# Nanobody Recognition of a Phage Tail Assembly Chaperone

The target is a phage tail assembly chaperone from Pseudomonadota, possibly a single domain of the full protein. The binding site is mostly helical, with a few short loop segments.

Target sequence: MNYKSLLKPNSAPTEIPALGQKVFVRRLSSTELDDYLKAIDRETDNDKLNVLGIELFLGALVNEDGSKPKKTDLPTVAELLAVHAPGDLKEAVMDVQRNSYGTLETARKN

Starting nanobody (VHH) sequence: DVQLQESGGGLVQAGGSLRLSCAASGSIASMFQLGWWRQAPGKEREFVARIFGGGRQYLADSVKGRFTISIDSAENTLALQMNRLKPEDTAVYYCFAFDFRYYWGQGTQVTVSS

Predicted starting complex, target first:
């Protein structure tokens, strides 16, 4: 049995509404979570925290077939900040977090 | 915005226990993570414990085996059970929530005497 097959992640994307349209997202890995947690633990500047959150959101986007989008098909953080209200960006980031890691709602029921 | 209020601090002798609670004005179950930091006089803030989606928990090495973090959904509170307290646990304890940014309580003093 070659258990290296376990390194193949769940490739089925989830369709969620974000920023006024439907997008496809993947579940982020445990390493991606740990890196994000380390970055936010040392940061108190809300502008920098916003950037980290939007980067997490962008990193979760996939094409409908689960493939990685071309870099030229993705907006930059600056472009998103220029167009969208902070509350809308917050909701998009939180939706990726919920899709990847579950909610505290789920944890309390268990 | 969420407002957080800690309670349960106080003076306790070494080896004793305290249970801290953190009450929230909004649903804590909707947050990405909840947790506790502490700050002793003249020191930088120190991470204590966190819980986030899927029930995954992290505790600082200095408190593992002694402290337990939990959520009470019915009371909409976060709790920190602190057992076998040591003088070095003396600090102001802050609860926090995080969704896209940090929300902090005002802190509760824990003093552990020899």

Numbering runs sequentially along each chain, not by an antibody scheme. On the target, the site spans D34 to L49 and K90 to A107. All structures and changes in binding described here come from computation, not experiment. Each candidate is built on, and compared with, the best design so far, called the parent sequence.

## Side-chain packing across the three CDRs

The first candidate, F52V, alters a CDR2 phenylalanine that rests on target L37. Under F52V, predicted affinity holds roughly steady. The valine keeps L37 and adds target Y101, while binder A29 loses its backbone hydrogen bond to target L104 and its packing on E105. A smaller hydrophobic group seems adequate here, but the parent sequence stays.

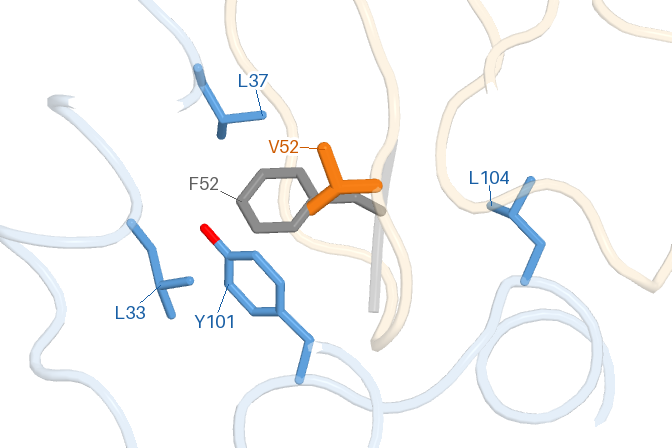
Close-up of F52V with target L33, L37, Y101 and L104, showing the old side chain in gray, the new in orange and target residues in blue. Only one of the repeated predictions is pictured each time, with dashes for its possible hydrogen bonds; the discussion ignores those that don't recur across predictions.

F98L+D99E changes two CDR3 neighbors: F98 lies against target I40 and L49, while D99 contacts target M94 and forms a salt bridge with K90. With this pair, the nanobody is predicted to bind less readily, and both mutations are dropped. No reliable pose emerges. Both preserve general chemistry, so shape or reach may matter, though this candidate cannot separate their effects.

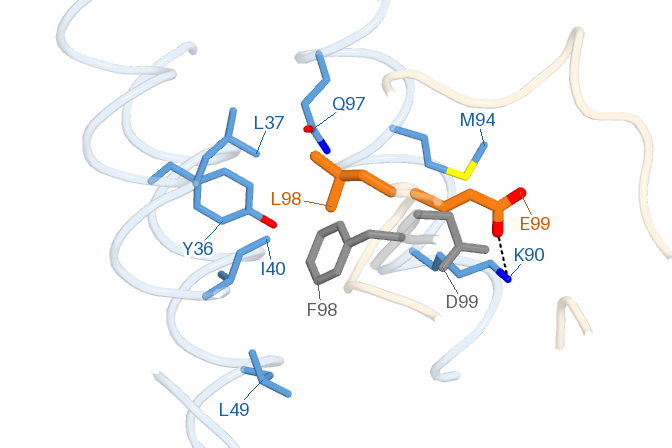
F98L+D99E with target I40, L49, K90 and M94.

In CDR1, F32L+L34R replaces a ring that meets target Y36, Q97 and Y101, and a leucine that meets target L104. The variant's modelled binding falls short of the parent sequence, and its placement is uncertain. Lost aromatic surface or a charge beside a hydrophobic partner could be responsible; neither mutation is kept.

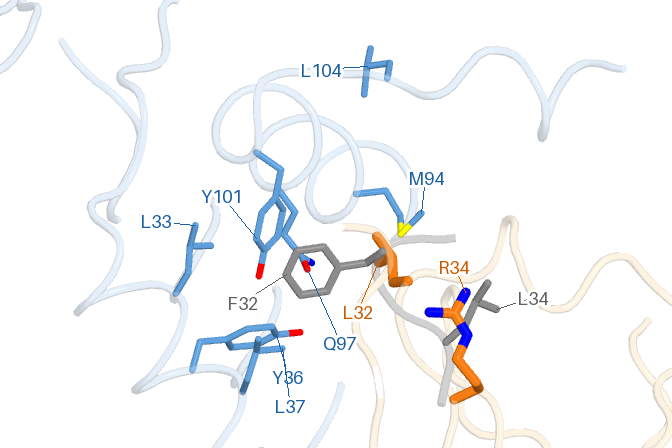
F32L+L34R with target Y36, Q97, Y101 and L104.

L34F changes only the binder leucine that touches target L104. Against the target, it makes for a worse predicted binder and is set aside. Without a dependable pose, the reason is conjectural: a broad, rigid ring may fit poorly where an aliphatic chain sat.

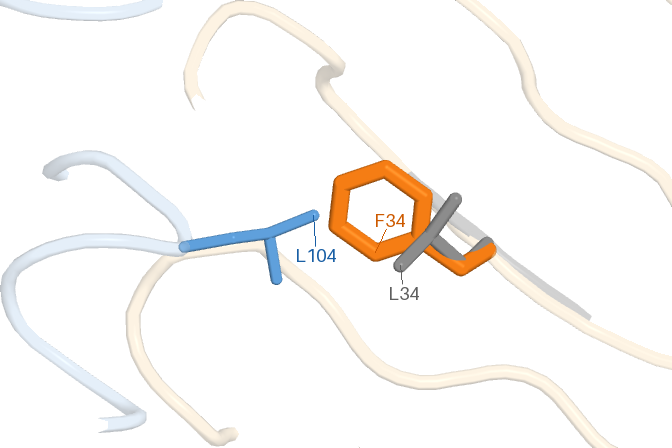
L34F laid onto the earlier design's pose, with target L104.

## The CDR2 glycines and the CDR3 contacts

G53D adds an acidic side chain where CDR2 only grazes the target from Y101 to L104. Under G53D, computed affinity goes down, and glycine stays. The complex cannot be modelled with confidence, but so close an approach may leave little space for a side chain.

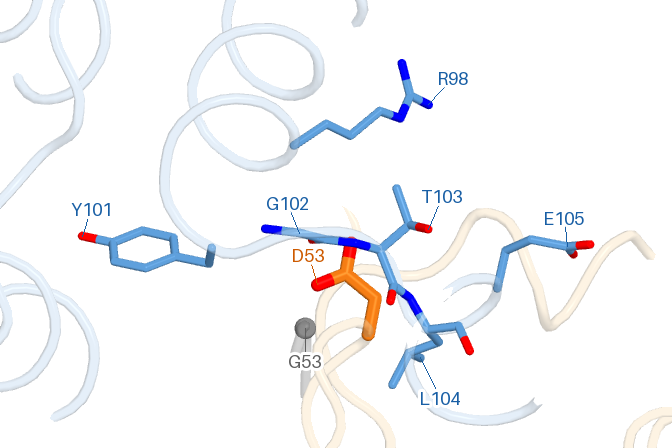
G53D laid onto the earlier design's pose, with target Y101, G102, T103 and L104.

D99Q substitutes an amide for the CDR3 carboxylate that pairs with target K90 and sits against M94. The nanobody is now expected to bind less readily, so the mutation is discarded. No trustworthy pose is available. Glutamine cannot form the salt bridge and is also longer, as the earlier glutamate was, so either charge or length could matter.

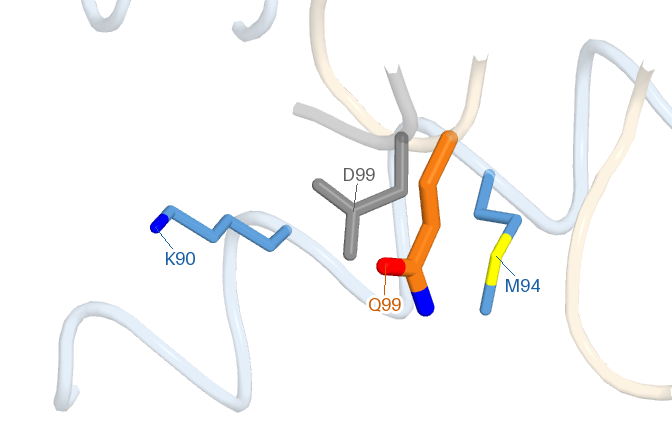
D99Q with target K90 and M94.

G54P alters the CDR2 glycine that forms a backbone-to-backbone hydrogen bond with target Y101. The variant's predicted binding trails the parent sequence, which is retained. Its position on the target is unresolved. Proline has no amide hydrogen and restricts the backbone, either of which could disrupt this pairing.

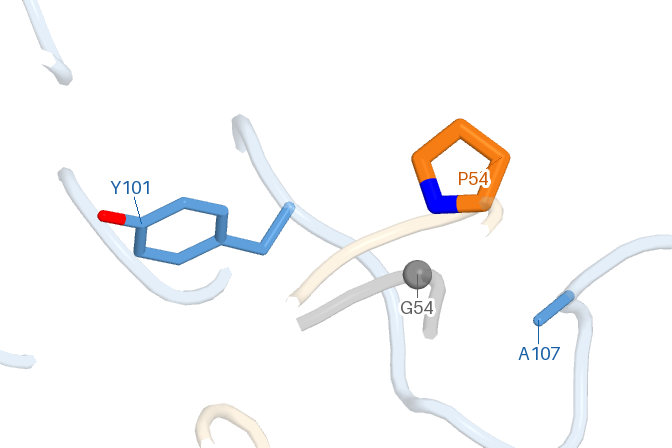
G54P with target Y101 and A107.

F98L, now on its own, shrinks the CDR3 residue lying on target I40 and L49. It makes for a worse binder in the prediction, again without a reliable pose, and is rejected. Leucine probably covers this hydrophobic patch less well than the ring. F98L could thus account for the earlier result of F98L+D99E, leaving the effect of D99E unknown.

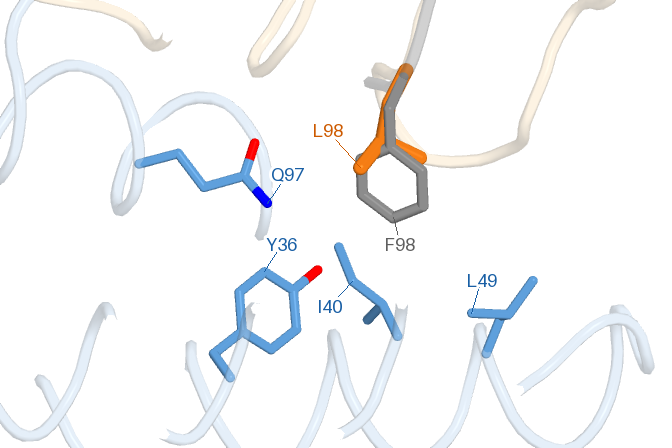
F98L laid onto the earlier design's pose, with target Y36, I40, L49 and Q97.

G55D changes a CDR2 glycine that just brushes target A107. Under this mutation, predicted affinity falls, and the parent sequence stands. No convincing pose is found, and so faint a contact explains little. The loop may need backbone angles that glycine adopts most easily.

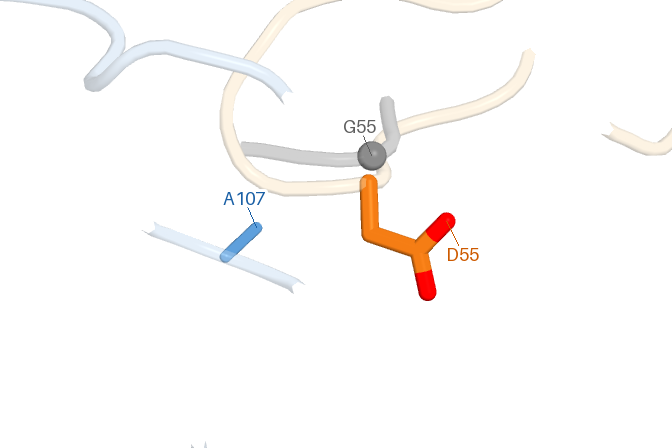
G55D with target A107.

## The target surface from D34 to L49

Y58R replaces a CDR2 tyrosine that hydrogen-bonds to target D34 and leans on L37. The nanobody is now predicted to bind more readily, and this candidate becomes the parent sequence. The arginine forms salt bridges with target D34 and D41 while packing against L37 and K38. Elsewhere, binder R50 gains contact with target I40 and binder R101 with target N46, although binder A29 loses its bond to L104. A long cation probably suits this helix face, where two acids flank a leucine.

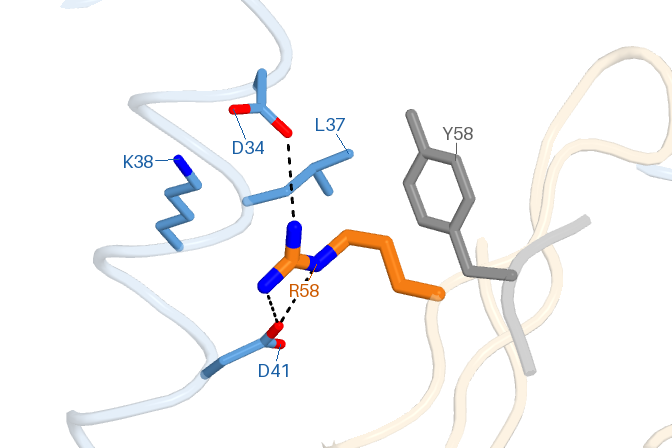
Y58R with target D34, L37, K38 and D41.

Y102K alters the CDR3 tyrosine that contacts target L49 and hydrogen-bonds to the backbone of I40. The variant's computed binding surpasses the parent sequence, so the lysine joins R58. It hydrogen-bonds to the backbones of both I40 and E43 and packs on I40 and L49. Its amine plausibly suits the carbonyls exposed where the target helix ends, while its methylenes preserve hydrophobic contact. The wider interface also shifts: binder F32, F52 and G54 gain contacts, whereas W37, F47 and R50 lose some.

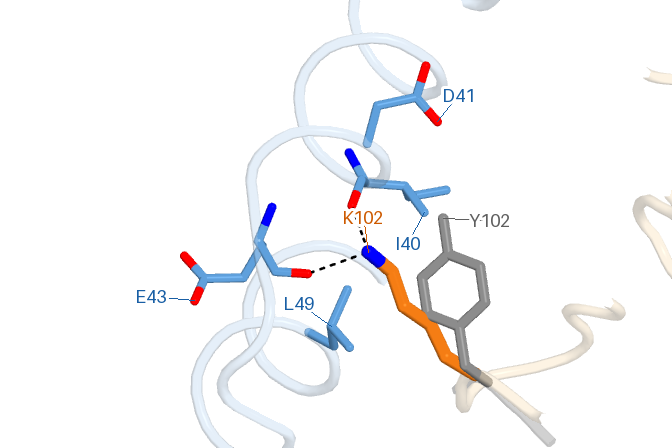
Y102K with target I40, D41, E43 and L49.

## CDR1, CDR3 and the target surface from K90 to A107

L34M+R101N combines a change to the CDR1 leucine on target L104 with one to a CDR3 arginine that lightly touches target N46. The pair makes for a better predicted binder, and both are carried forward. Binder M34 still meets L104, binder N101 skims target N46 and N50, and binder R56 picks up target L33. Flexible methionine might fit where phenylalanine apparently does not, but these modest contact changes do not explain the gain, and neither mutation can be credited alone.

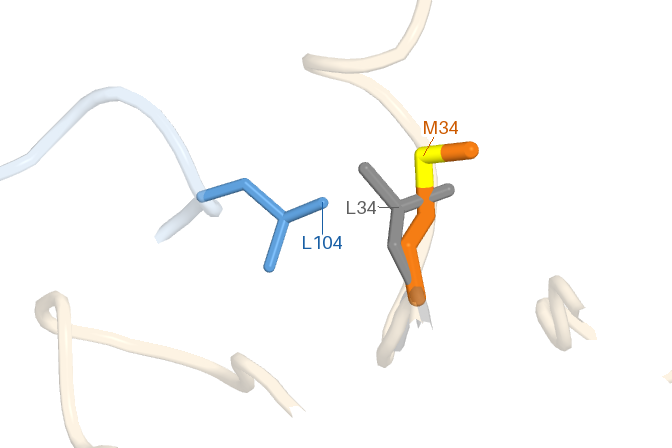
L34M with target L104.

A29N puts a polar side chain in place of the CDR1 alanine beside target E105. Under A29N, modelled affinity is essentially level, and the alanine is kept. The asparagine makes the same contact, while binder R56 loses target L33. This position seems to ask little of its side chain.

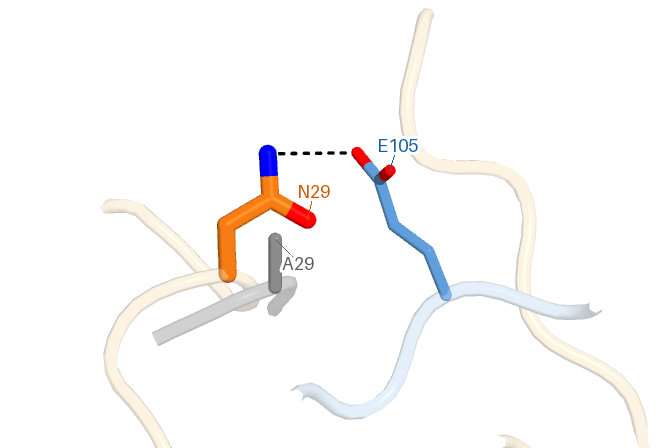
A29N with target E105.

F100V trims a CDR3 ring that, in the parent sequence, touches target N50, G53, I54, L89, K90 and V93. The nanobody is expected to bind more readily, and the valine is adopted. It contacts only K90 and V93, so added packing cannot explain the result. The ring may have been crowded, with the compact valine letting the loop settle more comfortably.

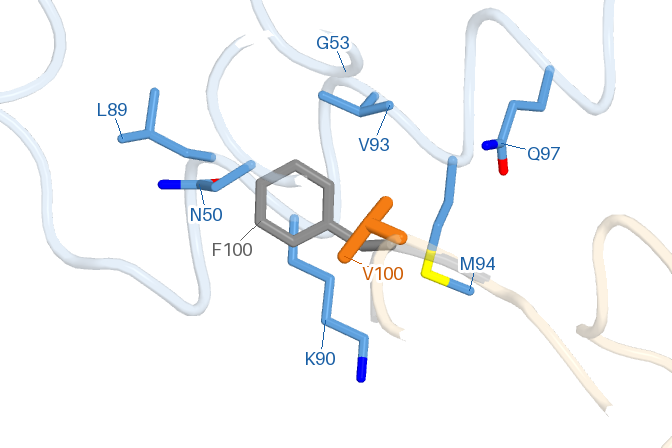
F100V with target N50, G53, L89, K90 and V93.

G53L places a bulky hydrophobic group at the CDR2 glycine that skirts target Y101 to L104. The variant's predicted binding falls far below the parent sequence, and it is not retained. The leucine packs on target Y101, but binder G54 loses its backbone hydrogen bonds to Y101 and T103, and framework W37 loses target D41. Together with G53D, this suggests that a side chain here, whether charged or hydrophobic, holds the two backbones apart.

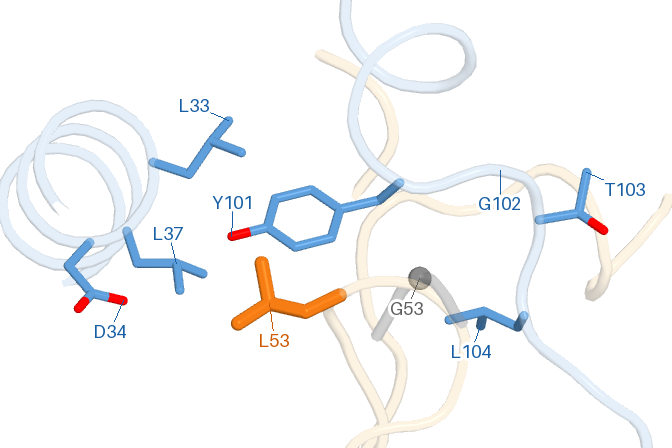
G53L with target L37, Y101, G102, T103 and L104.

S30N enlarges a CDR1 serine that has only glancing contact with target M94. It leaves predicted binding about unchanged and is not adopted. The asparagine reaches target M94 and R98 only faintly, consistent with a peripheral position.

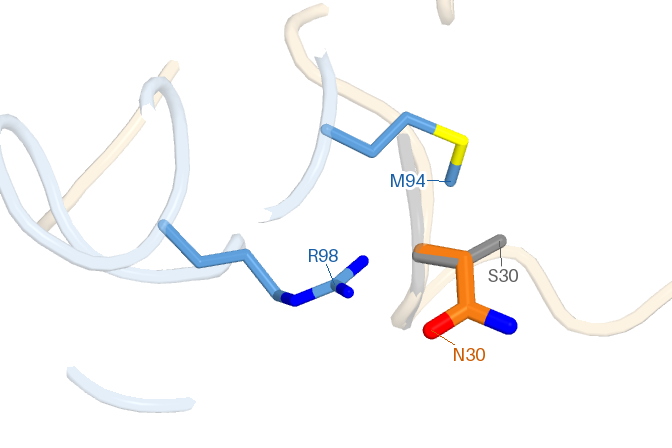
S30N with target M94 and R98.

## The interface as a whole

The best design carries L34M+Y58R+R101N+V100 in place of the starting residues, together with K102, so that its full set of mutations is L34M+Y58R+F100V+R101N+Y102K. It is predicted to bind far better than the starting nanobody, with a confidently modelled interface.

Final sequence: DVQLQESGGGLVQAGGSLRLSCAASGSIASMFQMGWWRQAPGKEREFVARIFGGGRQRLADSVKGRFTISIDSAENTLALQMNRLKPEDTAVYYCFAFDVNKYWGQGTQVTVSS

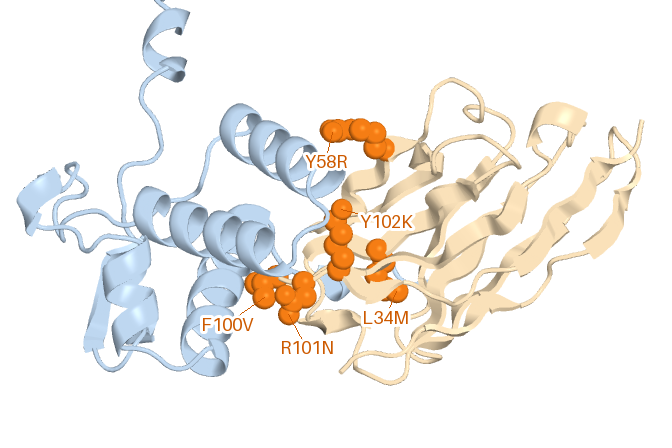
The whole final complex, with the target in pale blue, the binder in pale orange and side chains that differ from the start as orange spheres.

The predictions favor positive charge facing the target's acidic helix: in the final model, binder R58 pairs with D34 and binder R50 with D41, while binder K102 hydrogen-bonds to the I40 and E43 backbones. Target K90 calls for the opposite charge, supplied by binder D99, and also takes a hydrogen bond from binder Y103.

Hydrophobic contacts appear to depend on shape. Binder F98 suits target I40 and L49, and binder F32 spreads over Y36, L37, I40, Q97 and Y101, although its replacement is never tested alone. A compact valine is favored at binder position 100, against K90 and V93, and an aliphatic chain at position 34, which shares target L104 with framework I71. Binder positions 29, 30 and 52 tolerate the substitutions tried.

Finally, the predictions favor keeping binder glycines 53 to 55, which let G54 pair with the backbone of target Y101 and T103. The changes to avoid are side chains in that turn, a ring at binder position 34, leucine at 98 and glutamine at 99.